Nanobody variants against a bacterial thioesterase domain-containing protein

A tryptophan on a helix was the most distinctive residue of the site considered here, a surface of helices, strands and loops on a bacterial thioesterase domain-containing protein. All structures and all differences in binding came from computation, not from measurement.

Target sequence, possibly one domain of the protein: MSRAPANCFSTDLDVRWSDQDLNGHVNNAQVITLVEEARVRAVLSWSGTSPSATTPRVVRAVNTLYDEELSYGTVTARVWISRLGTTSYTVCHELVQNDRPCVYSEAVIVVLDPETRTPTPISPELRAQLEQQQPAYL

Starting nanobody (VHH) sequence: QVQLQESGGGLVQAGGSLRLSCTTSGFTSFIFYMSWFRQAPGEEREFVGRILIALGITRYADSVKGRFTISRDNAKNTFYLQMNSLKTEDTAVYYCAAGKFSDSYDYWGQGTQVTVSS

Folding the sequences together gives this model.
Amino acid sequence: MSRAPANCFSTDLDVRWSDQDLNGHVNNAQVITLVEEARVRAVLSWSGTSPSATTPRVVRAVNTLYDEELSYGTVTARVWISRLGTTSYTVCHELVQNDRPCVYSEAVIVVLDPETRTPTPISPELRAQLEQQQPAYL
Amino acid sequence: QVQLQESGGGLVQAGGSLRLSCTTSGFTSFIFYMSWFRQAPGEEREFVGRILIALGITRYADSVKGRFTISRDNAKNTFYLQMNSLKTEDTAVYYCAAGKFSDSYDYWGQGTQVTVSS
Repeated sequence: MSRAPANCFSTDLDVRWSDQDLNGHVNNAQVITLVEEARVRAVLSWSGTSPSATTPRVVRAVNTLYDEELSYGTVTARVWISRLGTTSYTVCHELVQNDRPCVYSEAVIVVLDPETRTPTPISPELRAQLEQQQPAYL
Repeated sequence: QVQLQESGGGLVQAGGSLRLSCTTSGFTSFIFYMSWFRQAPGEEREFVGRILIALGITRYADSVKGRFTISRDNAKNTFYLQMNSLKTEDTAVYYCAAGKFSDSYDYWGQGTQVTVSS
């Protein structure tokens, strides 16, 4: 059963043949790289700018559910925001293949001060962009 | 108001090149994709290519891959379709379309005719 809001960001990713393990399915660690690519595409689409051209941020935590295996081919990623805190936010990702939800992943992202590299409050501009990607808005 | 207008169509000999333009205005923050479609008389509208606007990531139909290129003007809301090595089967009305999803488009241009003669 899909967890993604119907109107959230969506992008198609191509699984590389080398991402597969000996069983012909995408390695669990390589799934995280697909999730990261989807997250970057979403954030850039939402903001219209590169993450490297804005306030630095780091992944604090990742929680991933591997409900179905992914195979070589095209995977659709759906990305949205569940929680928006003072210095952090949670990005949700769902990877879909053959119309089946296969992977759900949450990443907690912390915004850093570029000089001190310590957590800093989310700017009003970024906050407004992220708010529009929460389920209540979608 | 979201608006799309194609231009640059015309008559060209097979093997030639054309560049189509799609001038856009009024795009909202929820438009993530722009795509080119084409339709020959009596046929269904066919996907040509799309671009994920913010990142410039493109995807093309197999029939045009390697011959057609989508690009964007850095300072403008104008998208281009560069068509090289044109074939008579490329003859069609070409449309630009924009939307939130890679496979569903809410806003369409009026179309521009491309005719490739042998």

Residues were numbered sequentially along each chain, not by an antibody scheme. Each design was made from, and compared with, the best one up to that point, called the reference. All mutations lay in the nanobody's binding loops, CDR1, CDR2 and CDR3.

(1) Phe32Leu, in CDR1, ranked lower than the starting design and was not kept. The mutation exchanged an aromatic ring for a smaller aliphatic side chain. Neither nanobody could be placed reliably on the target, so contacts could not explain the difference.

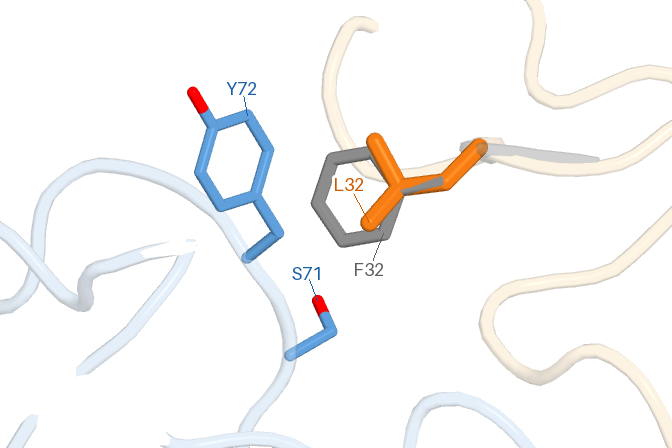
Phe32Leu near target Ser71 and Tyr72, with the earlier nanobody laid onto the new pose, the old side chain in gray, the new one in orange and target residues in blue. These views use one predicted model apiece and draw its polar contacts as dashes; a bond that most other predictions lack is treated as absent in the text.

(2) Arg50Leu, in CDR2, was predicted to bind worse, and the starting design remained the reference. Leucine removed a positive charge and its hydrogen-bond donors, but the binding mode was uncertain both before and after, and no lost partner could be identified.

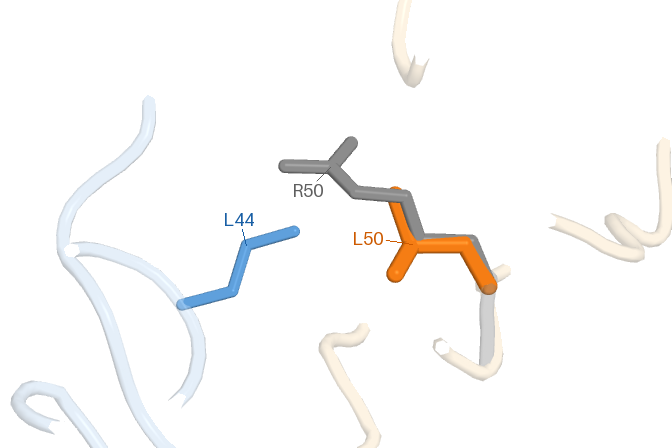
Arg50Leu and target Leu44, with the earlier nanobody superimposed on the new pose.

(3) Phe30Asn, in CDR1, was computed to be favorable and became the reference. The nanobody now adopted a defined position on the target, although Asn30 itself made no persistent contact. The bulky ring may have hindered the loop's approach or favored another loop shape, but the contacts did not establish a cause.

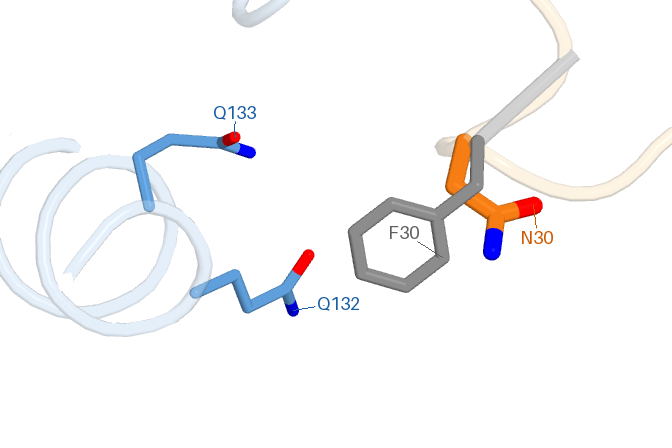
Phe30Asn with target Gln132 and Gln133.

(4) Ile57Thr, in CDR2, gave a far lower predicted affinity and was discarded. Ile57 had rested against the helical target residue Arg41, whereas the variant had no dependable placement. Arginine offers a nonpolar stalk as well as a charged tip, and the shorter, more polar threonine probably covered it less well.

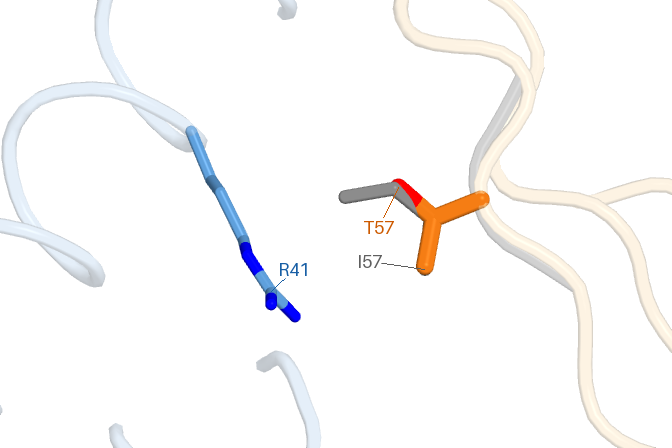
Ile57Thr and target Arg41, with the variant laid onto the earlier design's pose.

(5) Phe32Leu, now made in the design carrying Asn30, ranked far lower and was not retained. In the reference, Phe32 nestled against target Phe9, Ser45 and Trp46, spanning a strand and a helix. With leucine the binding mode became uncertain, suggesting that this aromatic patch needed a broad, flat ring and that hydrophobicity alone was insufficient.

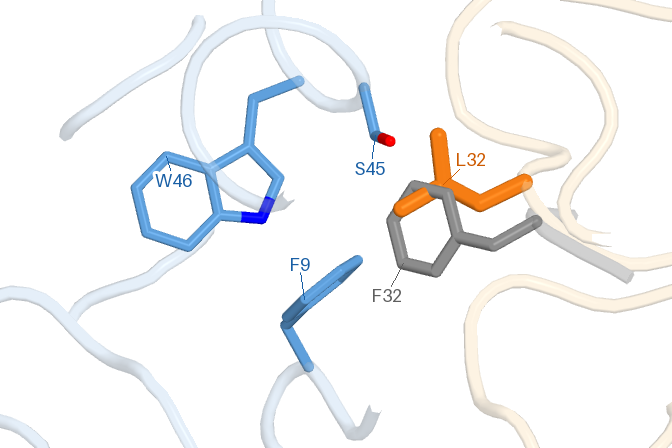
Phe32Leu with target Phe9, Ser45 and Trp46.

(6) Leu55Lys, in CDR2, was predicted to destabilize the complex greatly, so leucine stayed. Leu55 had lain against target Arg41 and Leu44, and the lysine variant could not be positioned with confidence. A positive charge was plausibly ill suited to a spot between a hydrophobic side chain and another cation.

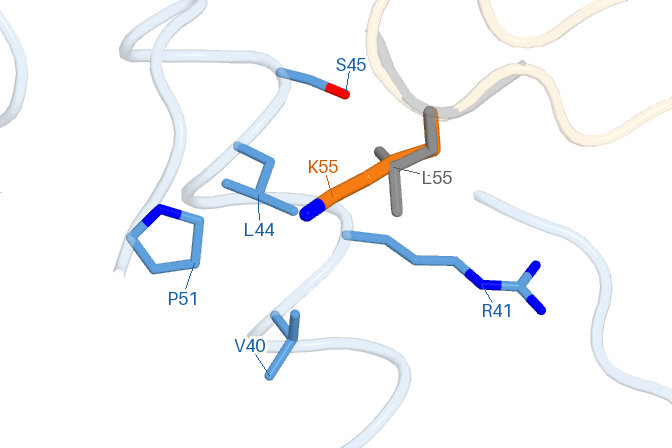
Leu55Lys near target Arg41, Leu44 and Ser45, with the variant superimposed on the earlier design's pose.

(7) With Ala54His, in CDR2, predicted affinity was lower, and the reference was unchanged. Ala54 had sat against target Ser45, while the histidine design lacked a well-defined orientation. The loop may have passed too close to the helix to accommodate an imidazole ring in place of a methyl group.

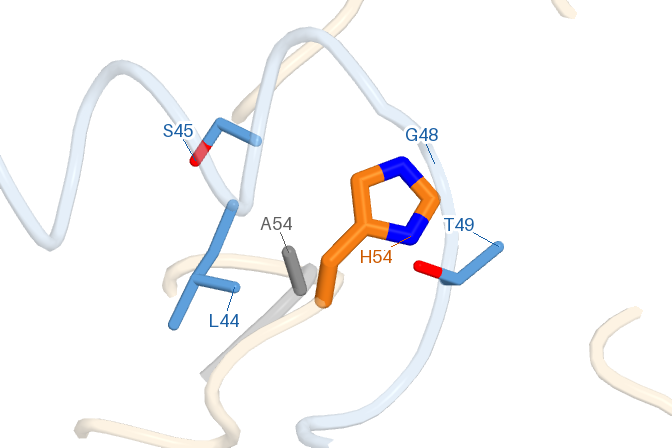
Ala54His with target Leu44, Ser45, Gly48 and Thr49.

(8) Phe101Gly, in CDR3, was predicted to bind better and was carried forward with Asn30. Phe101 had leaned on target Asn7, whereas Gly101 only grazed target Ser10. Elsewhere, nanobody Tyr33 gained packing against target Thr11. Removing the ring, or giving the backbone more freedom, may have let the nanobody settle more closely against the target strand.

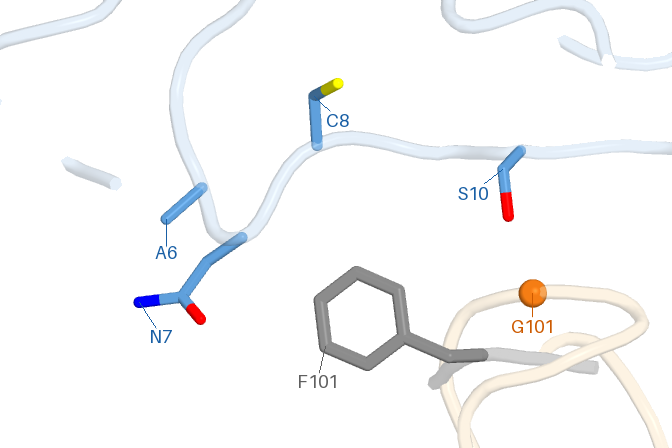
Phe101Gly with target Ala6, Asn7, Cys8 and Ser10.

(9) Phe32Ile was computed to be strongly unfavorable and was dropped. The ring's contacts with target Phe9, Ser45 and Trp46 gave way to an uncertain binding mode. Isoleucine branches differently from leucine yet fared similarly, which supported the inference that the size and flatness of phenylalanine mattered here.

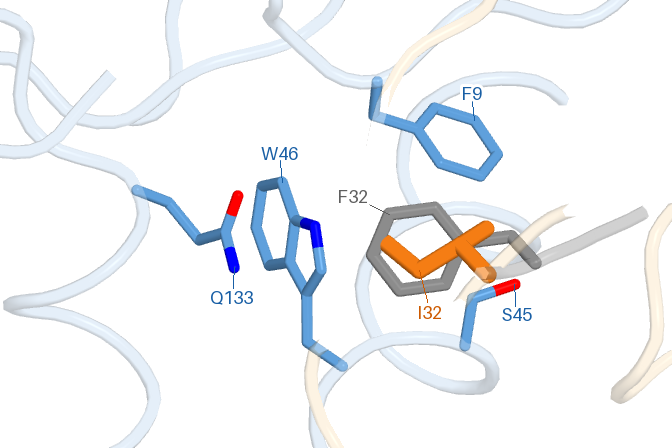
Phe32Ile with target Phe9, Ser45, Trp46 and Gln133.

(10) Tyr33Phe, in CDR1, ranked far below the reference and was set aside. Tyr33 had both packed against target Thr11 and formed a hydrogen bond with it, and the variant had no reliable placement. Because the mutation removed only the hydroxyl, polar bonding to the strand was the likeliest contribution lost.

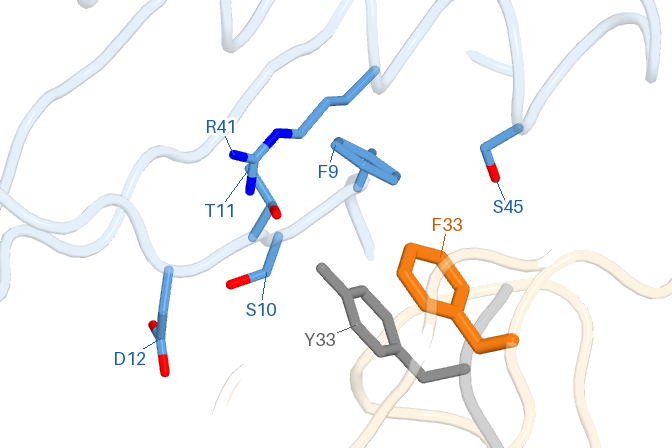
Tyr33Phe with target Phe9, Ser10, Thr11, Asp12, Arg41 and Ser45.

(11) Ser102His, in CDR3, was predicted to stabilize the complex and joined Asn30 and Gly101 in the reference. Both residues formed a backbone-to-backbone hydrogen bond with target Ser10 and lay against target Thr11 and Asp12. Histidine gave up serine's hydrogen bonding to Asp12, but bonded further with Ser10 and reached target Thr76, while nanobody Lys100 gained contact with target Cys8. The larger polar side chain appeared to cover the strand surface more fully.

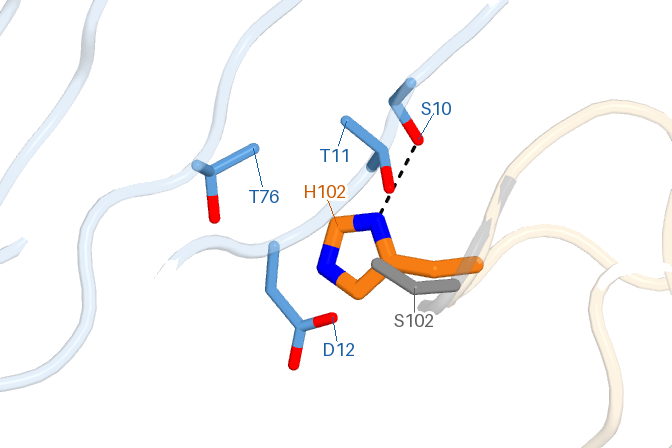
Ser102His with target Ser10, Thr11, Asp12 and Thr76.

(12) Arg59Thr, in CDR2, lowered the predicted affinity and was not adopted. Arg59 had packed against target Asp12 and formed salt bridges with it and with target Asp14. Thr59 kept no consistent contact, presumably because it lacked both the reach and the charge to engage these acidic residues.

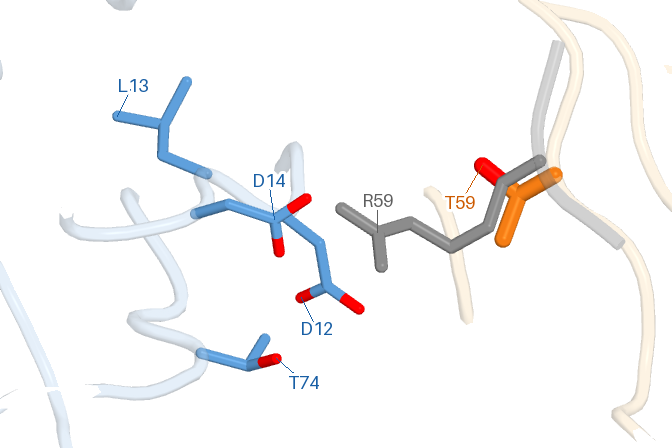
Arg59Thr with target Asp12, Leu13, Asp14 and Thr74.

(13) Arg59Lys ranked about level with the reference, which kept its arginine. Lysine preserved the salt bridge to target Asp12, though not the packing there or the bridge to target Asp14. A long cation able to reach Asp12 therefore seemed to supply most of what this position contributed.

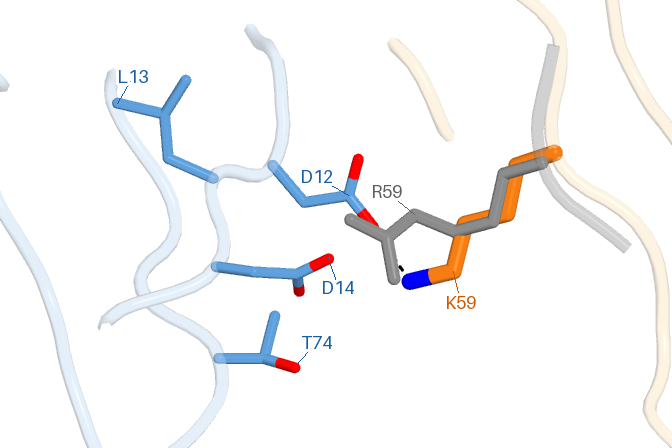
Arg59Lys with target Asp12, Leu13, Asp14 and Thr74.

(14) His102Ala was computed to be unfavorable, and histidine was retained. Alanine maintained the backbone hydrogen bonding to target Ser10 and the contact with Thr11, but lost the side-chain bond to Ser10 and the packing on target Asp12 and Thr76. Nanobody Tyr33 also lost its bond to the Ser10 backbone, and nanobody Arg59 and Lys100 no longer packed against target Asp12 and Cys8, respectively. The imidazole thus appeared to support neighboring contacts as well as making its own.

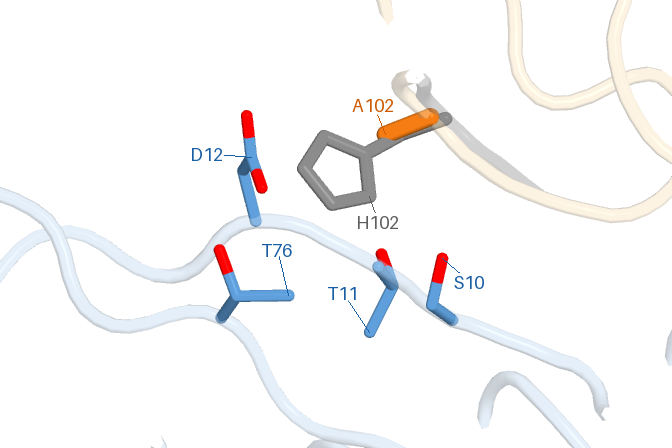
His102Ala with target Ser10, Thr11, Asp12 and Thr76.

(15) Leu55Trp was predicted to bind far worse and was rejected. Tryptophan still touched target Leu44, but exchanged contact with target Arg41 for Val40 and Pro51. In CDR3, Lys100 lost its packing against target Asn7 and Cys8, and His102 lost its backbone-to-backbone bond with target Ser10. The bulky indole may have shifted the whole nanobody, gaining local contacts at the expense of distant ones.

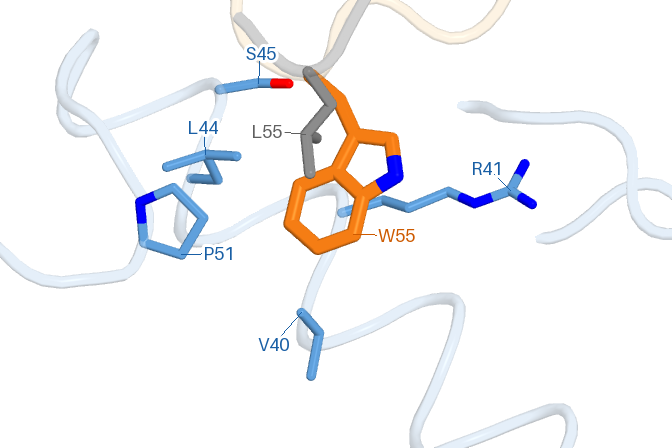
Leu55Trp with target Val40, Arg41, Leu44, Ser45 and Pro51.

(16) For Arg59Asn, predicted affinity was much lower, and the reference stood. The salt bridges to target Asp12 and Asp14 disappeared, and Asn59 found no lasting partner. A new hydrogen bond from nanobody His102 to Asp12 evidently did not compensate. The result again pointed to a need for positive charge, although the contacts did not explain why the penalty exceeded that of threonine.

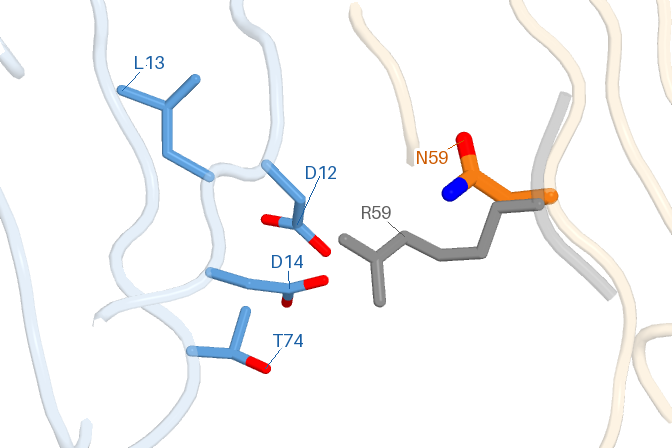
Arg59Asn with target Asp12, Leu13, Asp14 and Thr74.

(17) Ser29Tyr, in CDR1, left the predicted affinity essentially unchanged and was not carried forward. Serine had formed a hydrogen bond with target Gln132, and tyrosine packed against the same residue instead. The interactions may have been of similar value, or this position may have contributed little in either form.

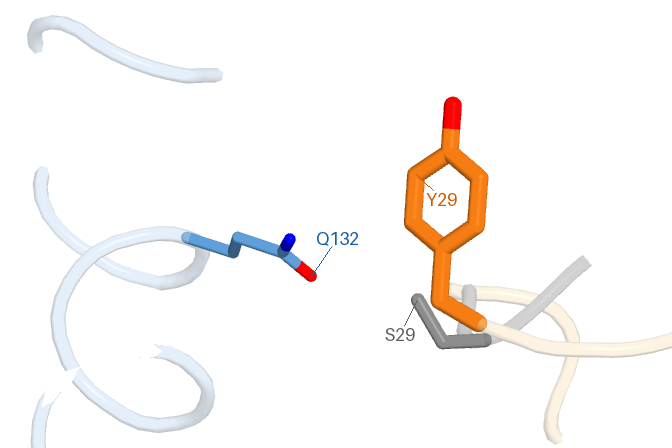
Ser29Tyr with target Gln132.

The best design overall was design 11, which carried Phe30Asn/Phe101Gly/Ser102His. It ranked far higher than the starting nanobody, and its interface was predicted with confidence.

Final nanobody sequence: QVQLQESGGGLVQAGGSLRLSCTTSGFTSNIFYMSWFRQAPGEEREFVGRILIALGITRYADSVKGRFTISRDNAKNTFYLQMNSLKTEDTAVYYCAAGKGHDSYDYWGQGTQVTVSS

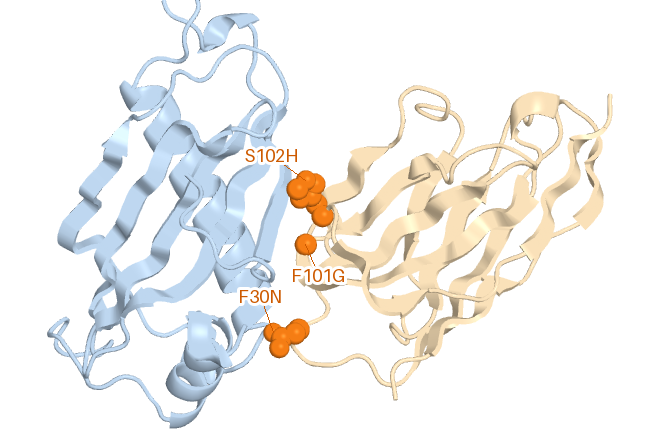
The whole final complex, with the target in pale blue, the nanobody in pale orange and the side chains that differ from the start (Phe30Asn/Phe101Gly/Ser102His) as orange spheres.

Taken together, the predictions favored a binder that combined closely fitted nonpolar packing on the target helix with polar bonding along the neighboring strand. At nanobody position 32 they favored an aromatic ring against target Phe9, Ser45 and Trp46, where neither leucine nor isoleucine substituted. Around target Arg41 and Leu44 they favored medium-sized aliphatic side chains, the nanobody's Leu55 and Ile57, with a small residue at position 54. Nanobody Leu52 also lay against target Phe9 and Arg41 in the final model, but was never varied.

Along the target strand, the predictions favored a tyrosine at nanobody position 33, hydrogen-bonded to Thr11 and the Ser10 backbone, and a histidine at 102, bonded to Ser10 and extending to Thr76. Target Asp12 was best matched by positive charge. Either arginine or lysine served at nanobody position 59, and nanobody Arg50 also formed a salt bridge with that aspartate in the final model. Nanobody Lys100, which was not mutated, contacted target Asn7, Cys8 and Leu138.

Phenylalanine was less favorable than glycine at nanobody position 101, and less favorable than asparagine at 30, which hydrogen-bonded to target Gln133 in the final model. Position 29 accepted either serine or tyrosine. The mutations that the predictions most strongly disfavored were those that removed the ring at 32 or the hydroxyl at 33, put a positive charge or great bulk at 55, placed a smaller polar residue at 57, or replaced the cation at 59 with asparagine.